The target is a DUF1330 domain-containing protein from a Rhodospirillaceae bacterium. The site considered here spans a helical stretch, neighbouring strands and loops, and mixes hydrophobic with charged side chains.

Target sequence: MPAYLIADIKKIHDRDLMHEYAMAVAPMMEAAGAKRIGTSAPVEVLEGSWDSRRVVIFEFSDMTALKSFYHSEAYKPLIAMRQKASDTTLAIIEGVD

The binder is a 124-residue nanobody with three variable loops, CDR1 to CDR3.

Starting sequence: QVQLQESGGGLVQAGGSLKLSCTASGLTNDFYVMGWFRQIARKKREFVASIDSFIGVTNYLDSVKGRFIISRDDAKNTLYLQMNSLKPEDTAVYYCAALVRPSNGRPPSDYDYWGQGTQVTVSS

Modelled complex:
């Protein structure tokens, strides 16, 4: 079953640091087999209120692969970098085959 | 082999708008960053804007912030630069560029692939 990492980027405080984060984490996610789903365009709100300016979705082969990436020693320092650079929340959800 | 093709340049009056396009072909899924650079005659090429392909973080030259908007259409492998409130100082050859791999240990001084350039001329 595929698994999805949903990144809700609400605000970026330090765009240079956030860019550095993106450059560092991209090869790690590629090596983990993750695929970005969707576009880099801003979120278009159809109904209700959304604080989010940008939502990014990554597909992993399964929940084990996703959790292994997130909890890896290599990713830990990048979590600190992302949190310093932005107000971003992460959520995960299991998909269907 | 990667190729970048710019379009949308031209002559426009000050205060006007133009939208540049850059279509990528080849190994486009390997791009980590795409950007726009410009070269004013007899000056060094300068950074204008960039967008990463991973989460879409944008960076802008200070003098274009609020006037230029970089965006990307992944389905069409196309990078855009919406240029608003154009000034004569924006007159330059605009280049599309792409970085395939992140620099390990230090920032790259140059992008991996470059387009041929498109002329933007802003008359007063």
């Amino acid at each position: 079953m595929p698994a999805y990492l949903i990144a809700d980027i609400k605000k970026i405080h330090d765009r240079d640091l956030m860019h550095e984060y993106a450059m560092a984490v991209a090869p790690m996610m590629e090596a983990a087999g993750a695929k970005r789903i969707g576009t880099s365009a801003p979120v278009e709100v159809l109904e209700g209120s959304w604080d989010s300016r940008r939502v990014v979705i990554f597909e992993f082969s399964d929940m084990t692969a996703l959790k292994s990436f997130y909890h890896s020693e290599a990713y830990k320092p990048l979590i600190a970098m992302r949190q310093k650079a932005s107000d971003t929340t992460l959520a995960i959800i299991e998909g269907v085959d | 082999q990667v190729q970048l093709q710019e379009s949308g340049g031209g002559l426009v009056q000050a205060g006007g708008s133009l939208k540049l396009s850059c279509t990528a072909s080849g190994l486009t899924n390997d791009f980590y960053v795409m950007g726009w650079f410009r070269q004013i005659a007899r000056k060094k090429r300068e950074f204008v804007a960039s967008i990463d392909s991973f989460i879409g973080v944008t960076n802008y030259l200070d003098s274009v912030k609020g006037r230029f908007i970089i965006s990307r259409d992944d389905a069409k492998n196309t990078l855009y630069l919406q240029m608003n409130s154009l000034k004569p100082e924006d007159t330059a050859v605009y280049y599309c560029a792409a970085l395939v791999r992140p620099s390990n240990g230090r920032p790259p001084s140059d992008y991996d692939y470059w387009g041929q350039g498109t002329q933007v001329t802003v008359s007063s």

Numbering runs sequentially along each chain and follows no antibody scheme. All structures and effects on binding are inferred from computational predictions, with nothing measured. Each mutant is made from the working design, the best so far, and compared with it. Initially this is the starting nanobody, which has no reliable placement on the target.

## Mutant 1: all three loops

The predicted effect of Y32E + S53K + L99E is weaker binding. The mutations put a charge in each loop, replacing an aromatic ring in CDR1, a small polar residue in CDR2 and a hydrophobic one in CDR3. Neither design docks convincingly, so no contacts explain the decline. The starting sequence stays.

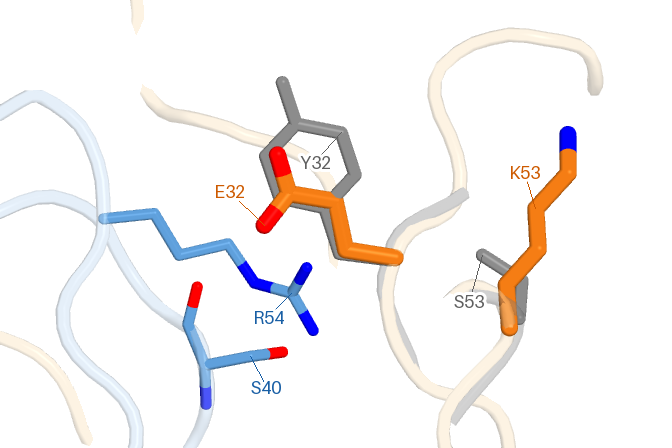
Y32E + S53K near target Ser40 and Arg54, with the old binder laid onto the new pose, old side chains gray, new ones orange and target residues blue. These views use one predicted model apiece and draw its polar contacts as dashes; a bond that most other predictions lack is treated as absent in the text.

## Mutant 2: CDR2 and CDR3

Adding F54W + G56L + N104S is expected to tighten binding. A defined pose appears. In CDR2, Trp54 packs against target Ala26, Met29, Glu30, Ala34 and Phe58, with a backbone hydrogen bond to Arg36. Binder Leu56 rests on target Arg36 and Ser40 and makes a backbone hydrogen bond to target Arg54. In CDR3, Ser104 makes another to target His19.

The larger ring and the added leucine side chain plausibly supply missing packing surface, though the mutations cannot be credited separately. All three enter the working design.

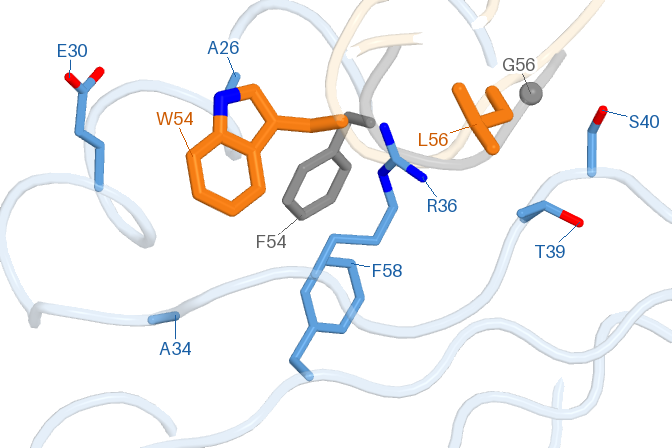
F54W + G56L among target Ala26, Glu30, Ala34, Arg36, Ser40 and Phe58.

## Mutant 3: position 59

The modelled interaction between the target and the N59T mutant suffers. In CDR2, Asn59 only grazes target Arg15, Asp16 and His19, whereas threonine packs against Ile12 and Arg15.

The pose also moves. Binder Phe47 reaches target Arg15, binder Ser50 hydrogen-bonds to target His19, and binder Leu56 trades packing on target Ser40 for a backbone hydrogen bond. However, the backbone bonds from binder Thr58 and Ser104 to target Arg15 and His19 disappear, which may outweigh the gains. Asn59 stays.

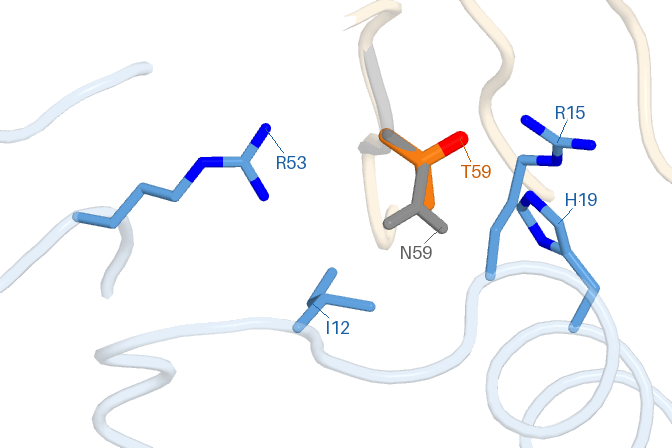
N59T near target Ile12, Arg15 and His19, with the old binder laid onto the new pose.

## Mutant 4: CDR2 and CDR3

The expected effect of W54Y + L56K + P102S is weaker binding. Tyrosine shrinks the broadly packed Trp54 ring, lysine brings positive charge near target Arg36, and serine replaces the CDR3 proline lying against target Met23. Lost packing or repulsion could be responsible, but the mutant has no dependable pose to check. It is dropped.

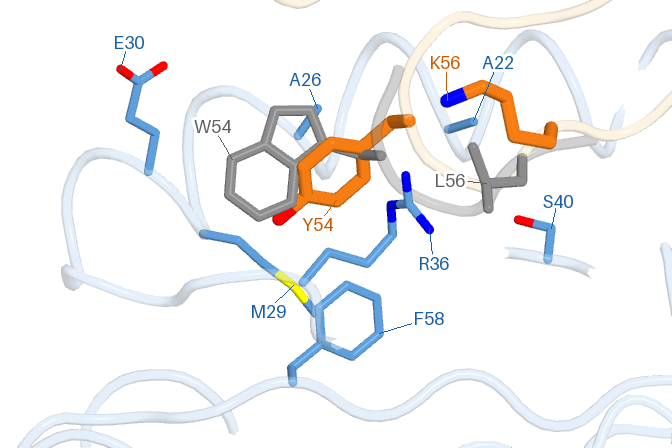
W54Y + L56K with target Ala26, Met29, Glu30, Arg36 and Ser40.

## Mutant 5: CDR2 and CDR3

Adding I55E + S104A + R106H is predicted to make binding much weaker. In the working design, CDR2 Ile55 sits against target Met18, Tyr21, Ala22 and Phe58, a hydrophobic patch poorly suited to glutamate. In CDR3, Ser104 has its backbone bond to target His19, and Arg106 forms a salt bridge with target Asp16 that a mostly neutral histidine is unlikely to replace. The mutant cannot be placed reliably and is set aside.

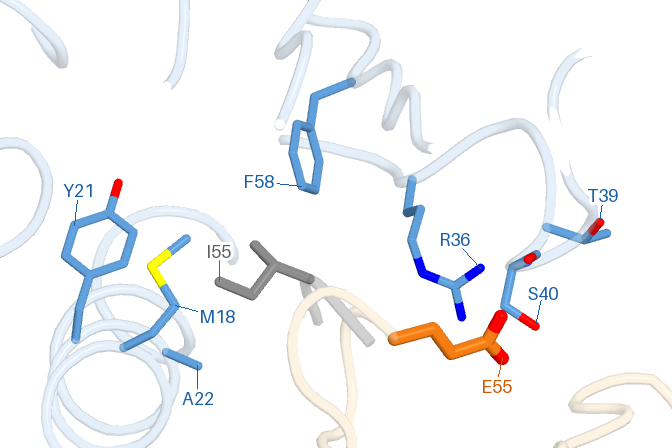
I55E laid onto the earlier pose, near target Met18, Tyr21, Ala22 and Phe58.

## Mutant 6: position 55

The computed interaction with the I55D mutant suffers badly. This single mutation is enough to lose the defined pose. Aspartate is short and charged, so it probably gives up isoleucine's packing while paying to shed water against a nonpolar surface. Ile55 stays.

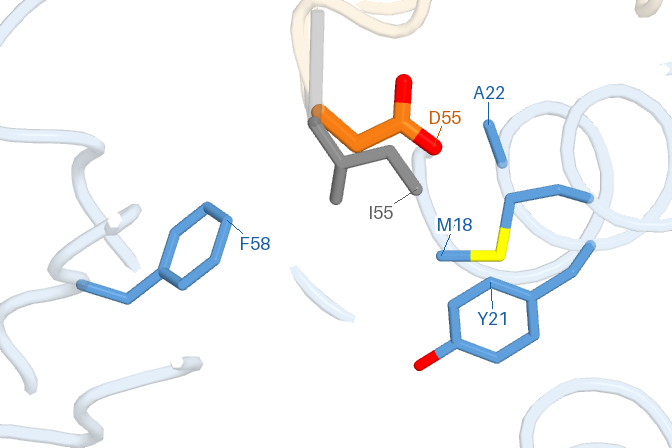
I55D laid onto the earlier pose, beside target Met18, Tyr21, Ala22 and Phe58.

## Mutant 7: position 56

The predicted effect of L56M is that binding gets weaker. Methionine still touches target Ser40 but loses leucine's packing on target Arg36 and the backbone bond to target Arg54. Binder Asn59 gains contact with target Arg15, apparently too little to compensate. Both side chains are hydrophobic, which suggests that leucine's branched shape matters here. Leu56 stays.

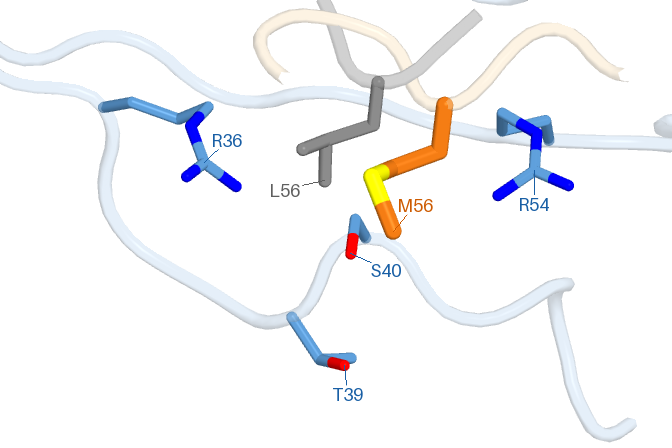
L56M with target Arg36, Thr39, Ser40 and Arg54.

## Mutant 8: CDR2 and CDR3

Adding W54R + V57F + P102L is expected to weaken binding greatly. Arginine puts a charge into the largely nonpolar surroundings of binder Trp54. The other mutations enlarge CDR2 Val57, which touches target Met18, and remove the rigid Pro102 ring from beside target Met23. No trustworthy pose remains to separate these possible costs, and the working design is unchanged.

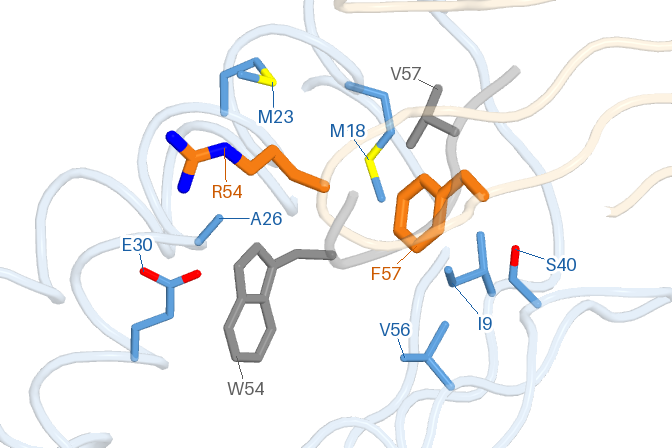
W54R + V57F with target Ile9, Met18, Met23, Ala26 and Glu30.

## Mutant 9: CDR2 and CDR3

The modelled interaction with the I55V + P102W + R106N mutant suffers. Valine keeps position 55 hydrophobic but shortens its reach, tryptophan adds bulk where proline meets target Met23, and asparagine cannot form the salt bridge to target Asp16. Any of these could contribute, and the placement is again uncertain. None is kept.

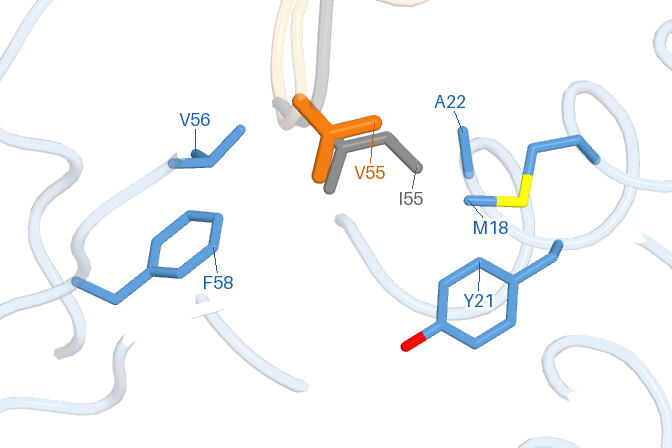
I55V laid onto the earlier pose, near target Met18, Tyr21, Ala22, Val56 and Phe58.

## Mutant 10: position 53

The computed effect of S53N is much stronger binding. In CDR2, Ser53 only brushes target Arg36, while Asn53 makes a backbone hydrogen bond with it. Asparagine may favor a loop shape that fits this target strand, although so small a contact change does not fully explain so large a gain. S53N joins the working design.

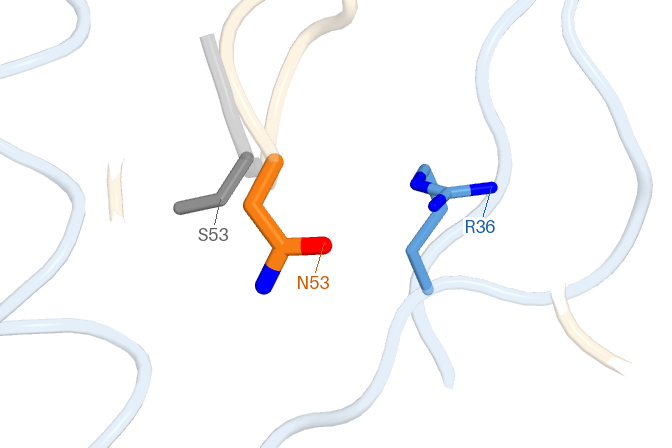
S53N beside target Arg36.

## Mutant 11: CDR1 and CDR2

Adding V33I + D52S + T58S is predicted to make binding far weaker. In CDR1, Ile33 keeps valine's contact with target Met23 and adds His19. In CDR2, Ser58 preserves the backbone bond to target Arg15, but Ser52 loses aspartate's packing on target Ala22.

The binder shifts: its Phe31 meets target Met29, Glu30 and Ala34, its Trp54 leaves the first two, and its Tyr32 leaves target Ala26. Displacing these established aromatic contacts may be the cost. The mutant is dropped.

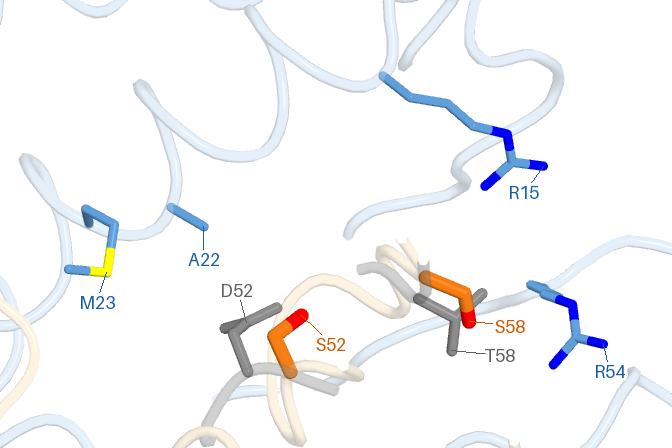
D52S + T58S with target Arg15, Ala22, Met23 and Arg54.

## Mutant 12: CDR3

The predicted interaction with the L99M + S103N + G105Y mutant benefits. Binder Gly105 hardly reaches target His19, whereas Tyr105 packs against it and hydrogen-bonds to target Asp16. Position 103 keeps its backbone bond to target His19, binder Ser104 loses its own, and position 99 has no steady contact before or after.

Tyrosine's ring and hydroxyl suit this histidine and aspartate pair, but its contribution is not isolated. All three mutations are carried forward.

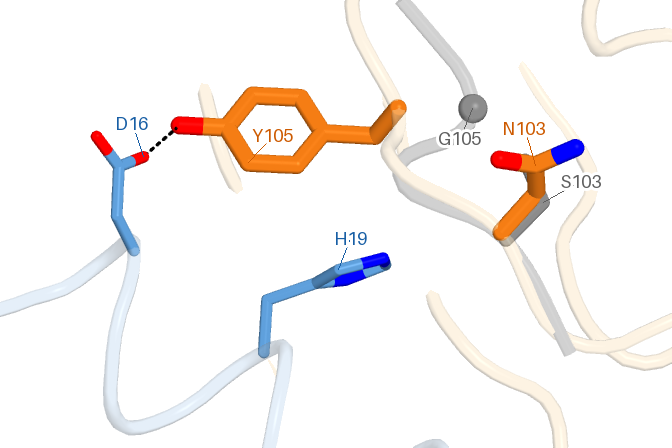
S103N + G105Y with target Asp16 and His19.

## Mutant 13: CDR1 and CDR3

The expected effect of F31I + V100T + S109E is that binding stays about the same. Position 31 in CDR1 and positions 100 and 109 in CDR3 make no lasting target contact in either design, which probably explains their tolerance of new shapes and a charge. The working design stays.

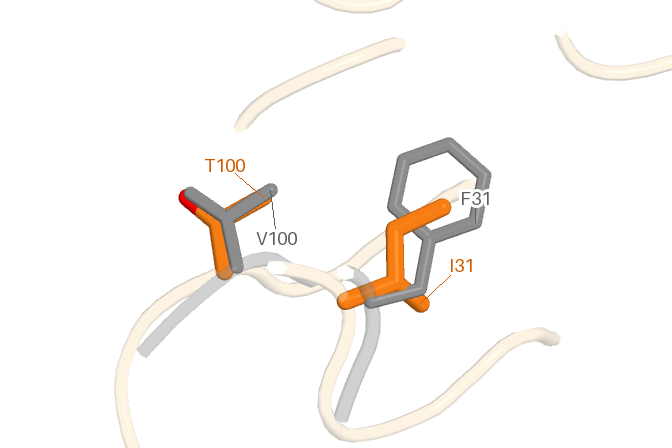
F31I + V100T, with no target residue close enough to draw.

## Mutant 14: CDR2 and CDR3

Adding I55F + L56G + Y105R is predicted to weaken binding sharply. Binder Ile55 now packs against target Tyr21 and Ala22, and phenylalanine extends this to Ile9, Val25 and Phe58. Binder Arg105 keeps contact with target His19 and swaps the hydrogen bond to Asp16 for a salt bridge. Binder Gly56, however, gives up leucine's packing on target Arg36, Ser40 and Arg54, along with the backbone bond.

Elsewhere, binder Asp52 leaves target Ala22, binder Tyr32 hydrogen-bonds to target Glu30, and framework Arg72 is no longer near the like-charged target Arg36. Losing leucine may outweigh the apparent gains, or phenylalanine may crowd its patch. Nothing is kept.

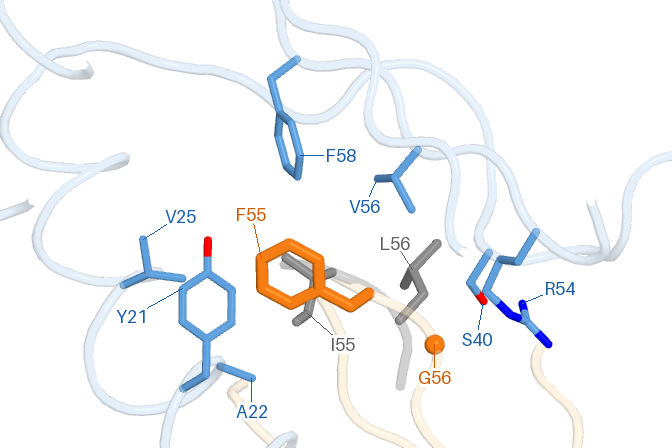
I55F + L56G with target Tyr21, Ala22, Val25, Ser40, Arg54 and Phe58.

## Mutant 15: CDR3

The computed interaction with the S104F + Y105L + R106K mutant suffers. Binder Phe104, like serine, only skims target His19. Leucine at 105 still packs there but cannot hydrogen-bond to target Asp16, and lysine at 106 loses the salt bridge despite keeping the charge. Releasing Asp16 from both partners is a plausible cause. The mutant is set aside.

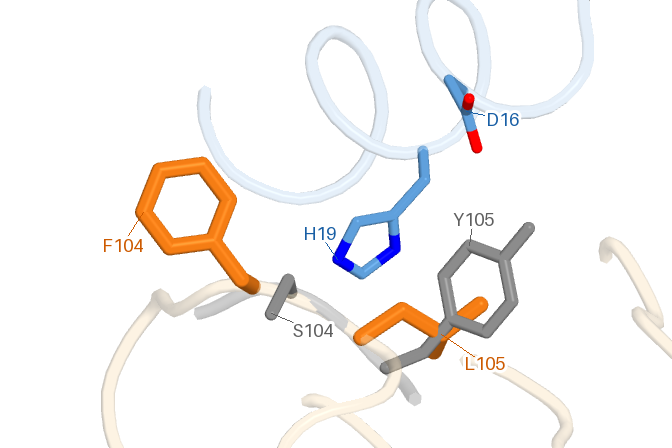
S104F + Y105L with target Asp16 and His19.

## Mutant 16: all three loops

The predicted effect of Y32L + I51L + R106T is much weaker binding. In the working design, CDR1 Tyr32 lies against target Met23 and Ala26, while CDR2 Ile51 has only marginal contact with target Ser40. Removing the aromatic ring together with the Arg106 salt bridge may loosen two loops at once, but the mutant yields no reliable pose to confirm this. It is dropped.

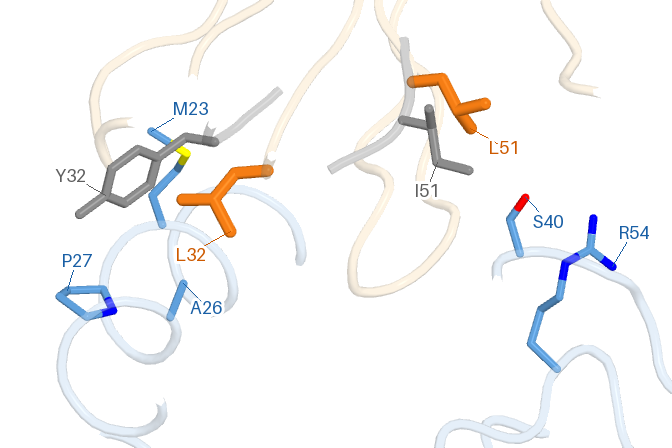
Y32L + I51L with target Met23, Ala26, Pro27, Ser40 and Arg54.

## Mutant 17: CDR2 and CDR3

Adding I55E + P102A + R106Y is expected to make binding far weaker. The mutations replace the binder's partners for target Tyr21 and Ala22, Met23, and Asp16, and the defined pose is lost. This agrees with the other acidic substitutions at position 55, though losing the proline and the salt bridge may add to the damage. The working design stays.

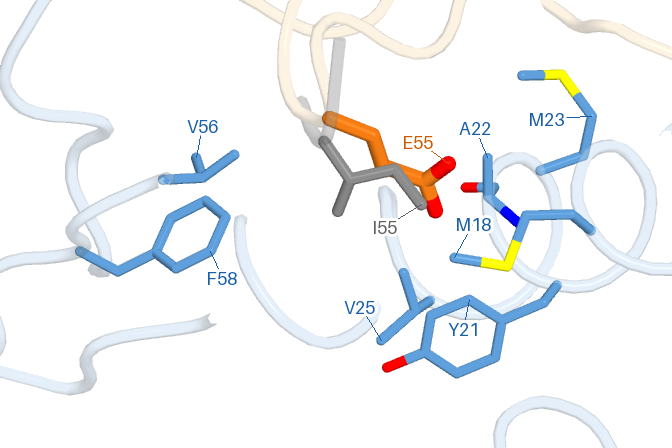
I55E laid onto the earlier pose, among target Met18, Tyr21, Ala22, Val25 and Phe58.

## Mutant 18: CDR2 and CDR3

The modelled interaction with the W54F + Y105R + R106K mutant suffers heavily. Binder Phe54 retains target Ala26 and Glu30 but lacks tryptophan's reach to Met29, Ala34 and Phe58. Binder Arg105 packs against target His19 and takes over the salt bridge to Asp16, while binder Lys106 disengages. Binder Tyr32 gains a hydrogen bond to target Glu30. The smaller ring and the altered CDR3 contacts may both contribute, and none of the mutations is kept.

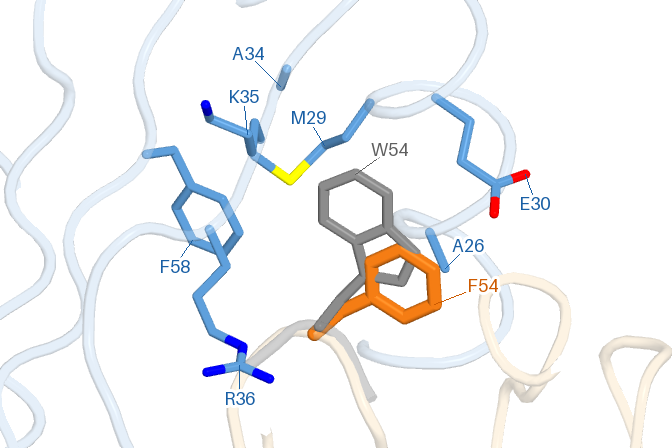
W54F with target Ala26, Met29, Glu30, Ala34 and Phe58.

## What the target wants

The best design is mutant 12, which carries S53N + F54W + G56L + L99M + S103N + N104S + G105Y. It has a confidently modelled interface and is predicted to bind far better than the start.

Final sequence: QVQLQESGGGLVQAGGSLKLSCTASGLTNDFYVMGWFRQIARKKREFVASIDNWILVTNYLDSVKGRFIISRDDAKNTLYLQMNSLKPEDTAVYYCAAMVRPNSYRPPSDYDYWGQGTQVTVSS

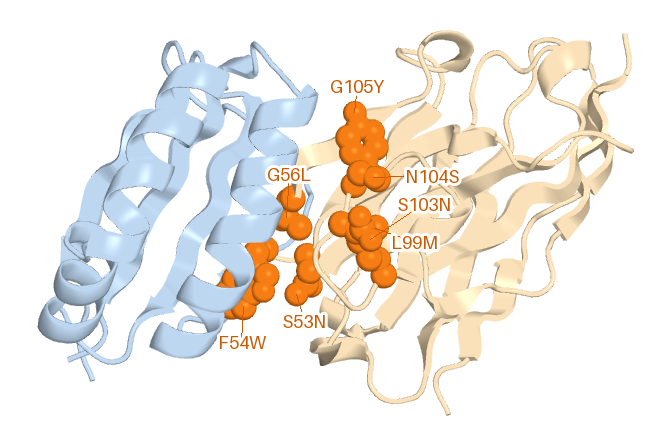
The final complex, with the target pale blue, the binder pale orange and side chains that differ from the start as orange spheres.

The predictions favor a hydrophobic CDR2 core: a large aromatic Trp54 across target Ala26, Met29, Glu30, Ala34 and Phe58, an aliphatic Ile55 on target Tyr21 and Ala22, and a branched Leu56 against target Arg36, Ser40 and Arg54. Binder Asn53 and Thr58 flank this core with backbone hydrogen bonds. Single mutations directly support Asn53, Ile55, Leu56 and Asn59 over the alternatives tried alone, while the other preferences rest on combined mutations.

Along the target helix, they favor binder Tyr32, Val33 and Pro102 around target Met23, binder Asp52 on target Ala22, and binder Val57 on target Met18. Target Asp16 and His19 are best served by a hydrogen-bonding aromatic at 105 and arginine at 106. Framework Asp74 adds a salt bridge to target Arg36, though no mutant tests it.

The predictions argue against acidic residues at 55, smaller or charged replacements for Trp54, and giving up Leu56 or Arg106, even for a similar side chain. They also disfavor gaining new contacts at the expense of established packing and backbone hydrogen bonds.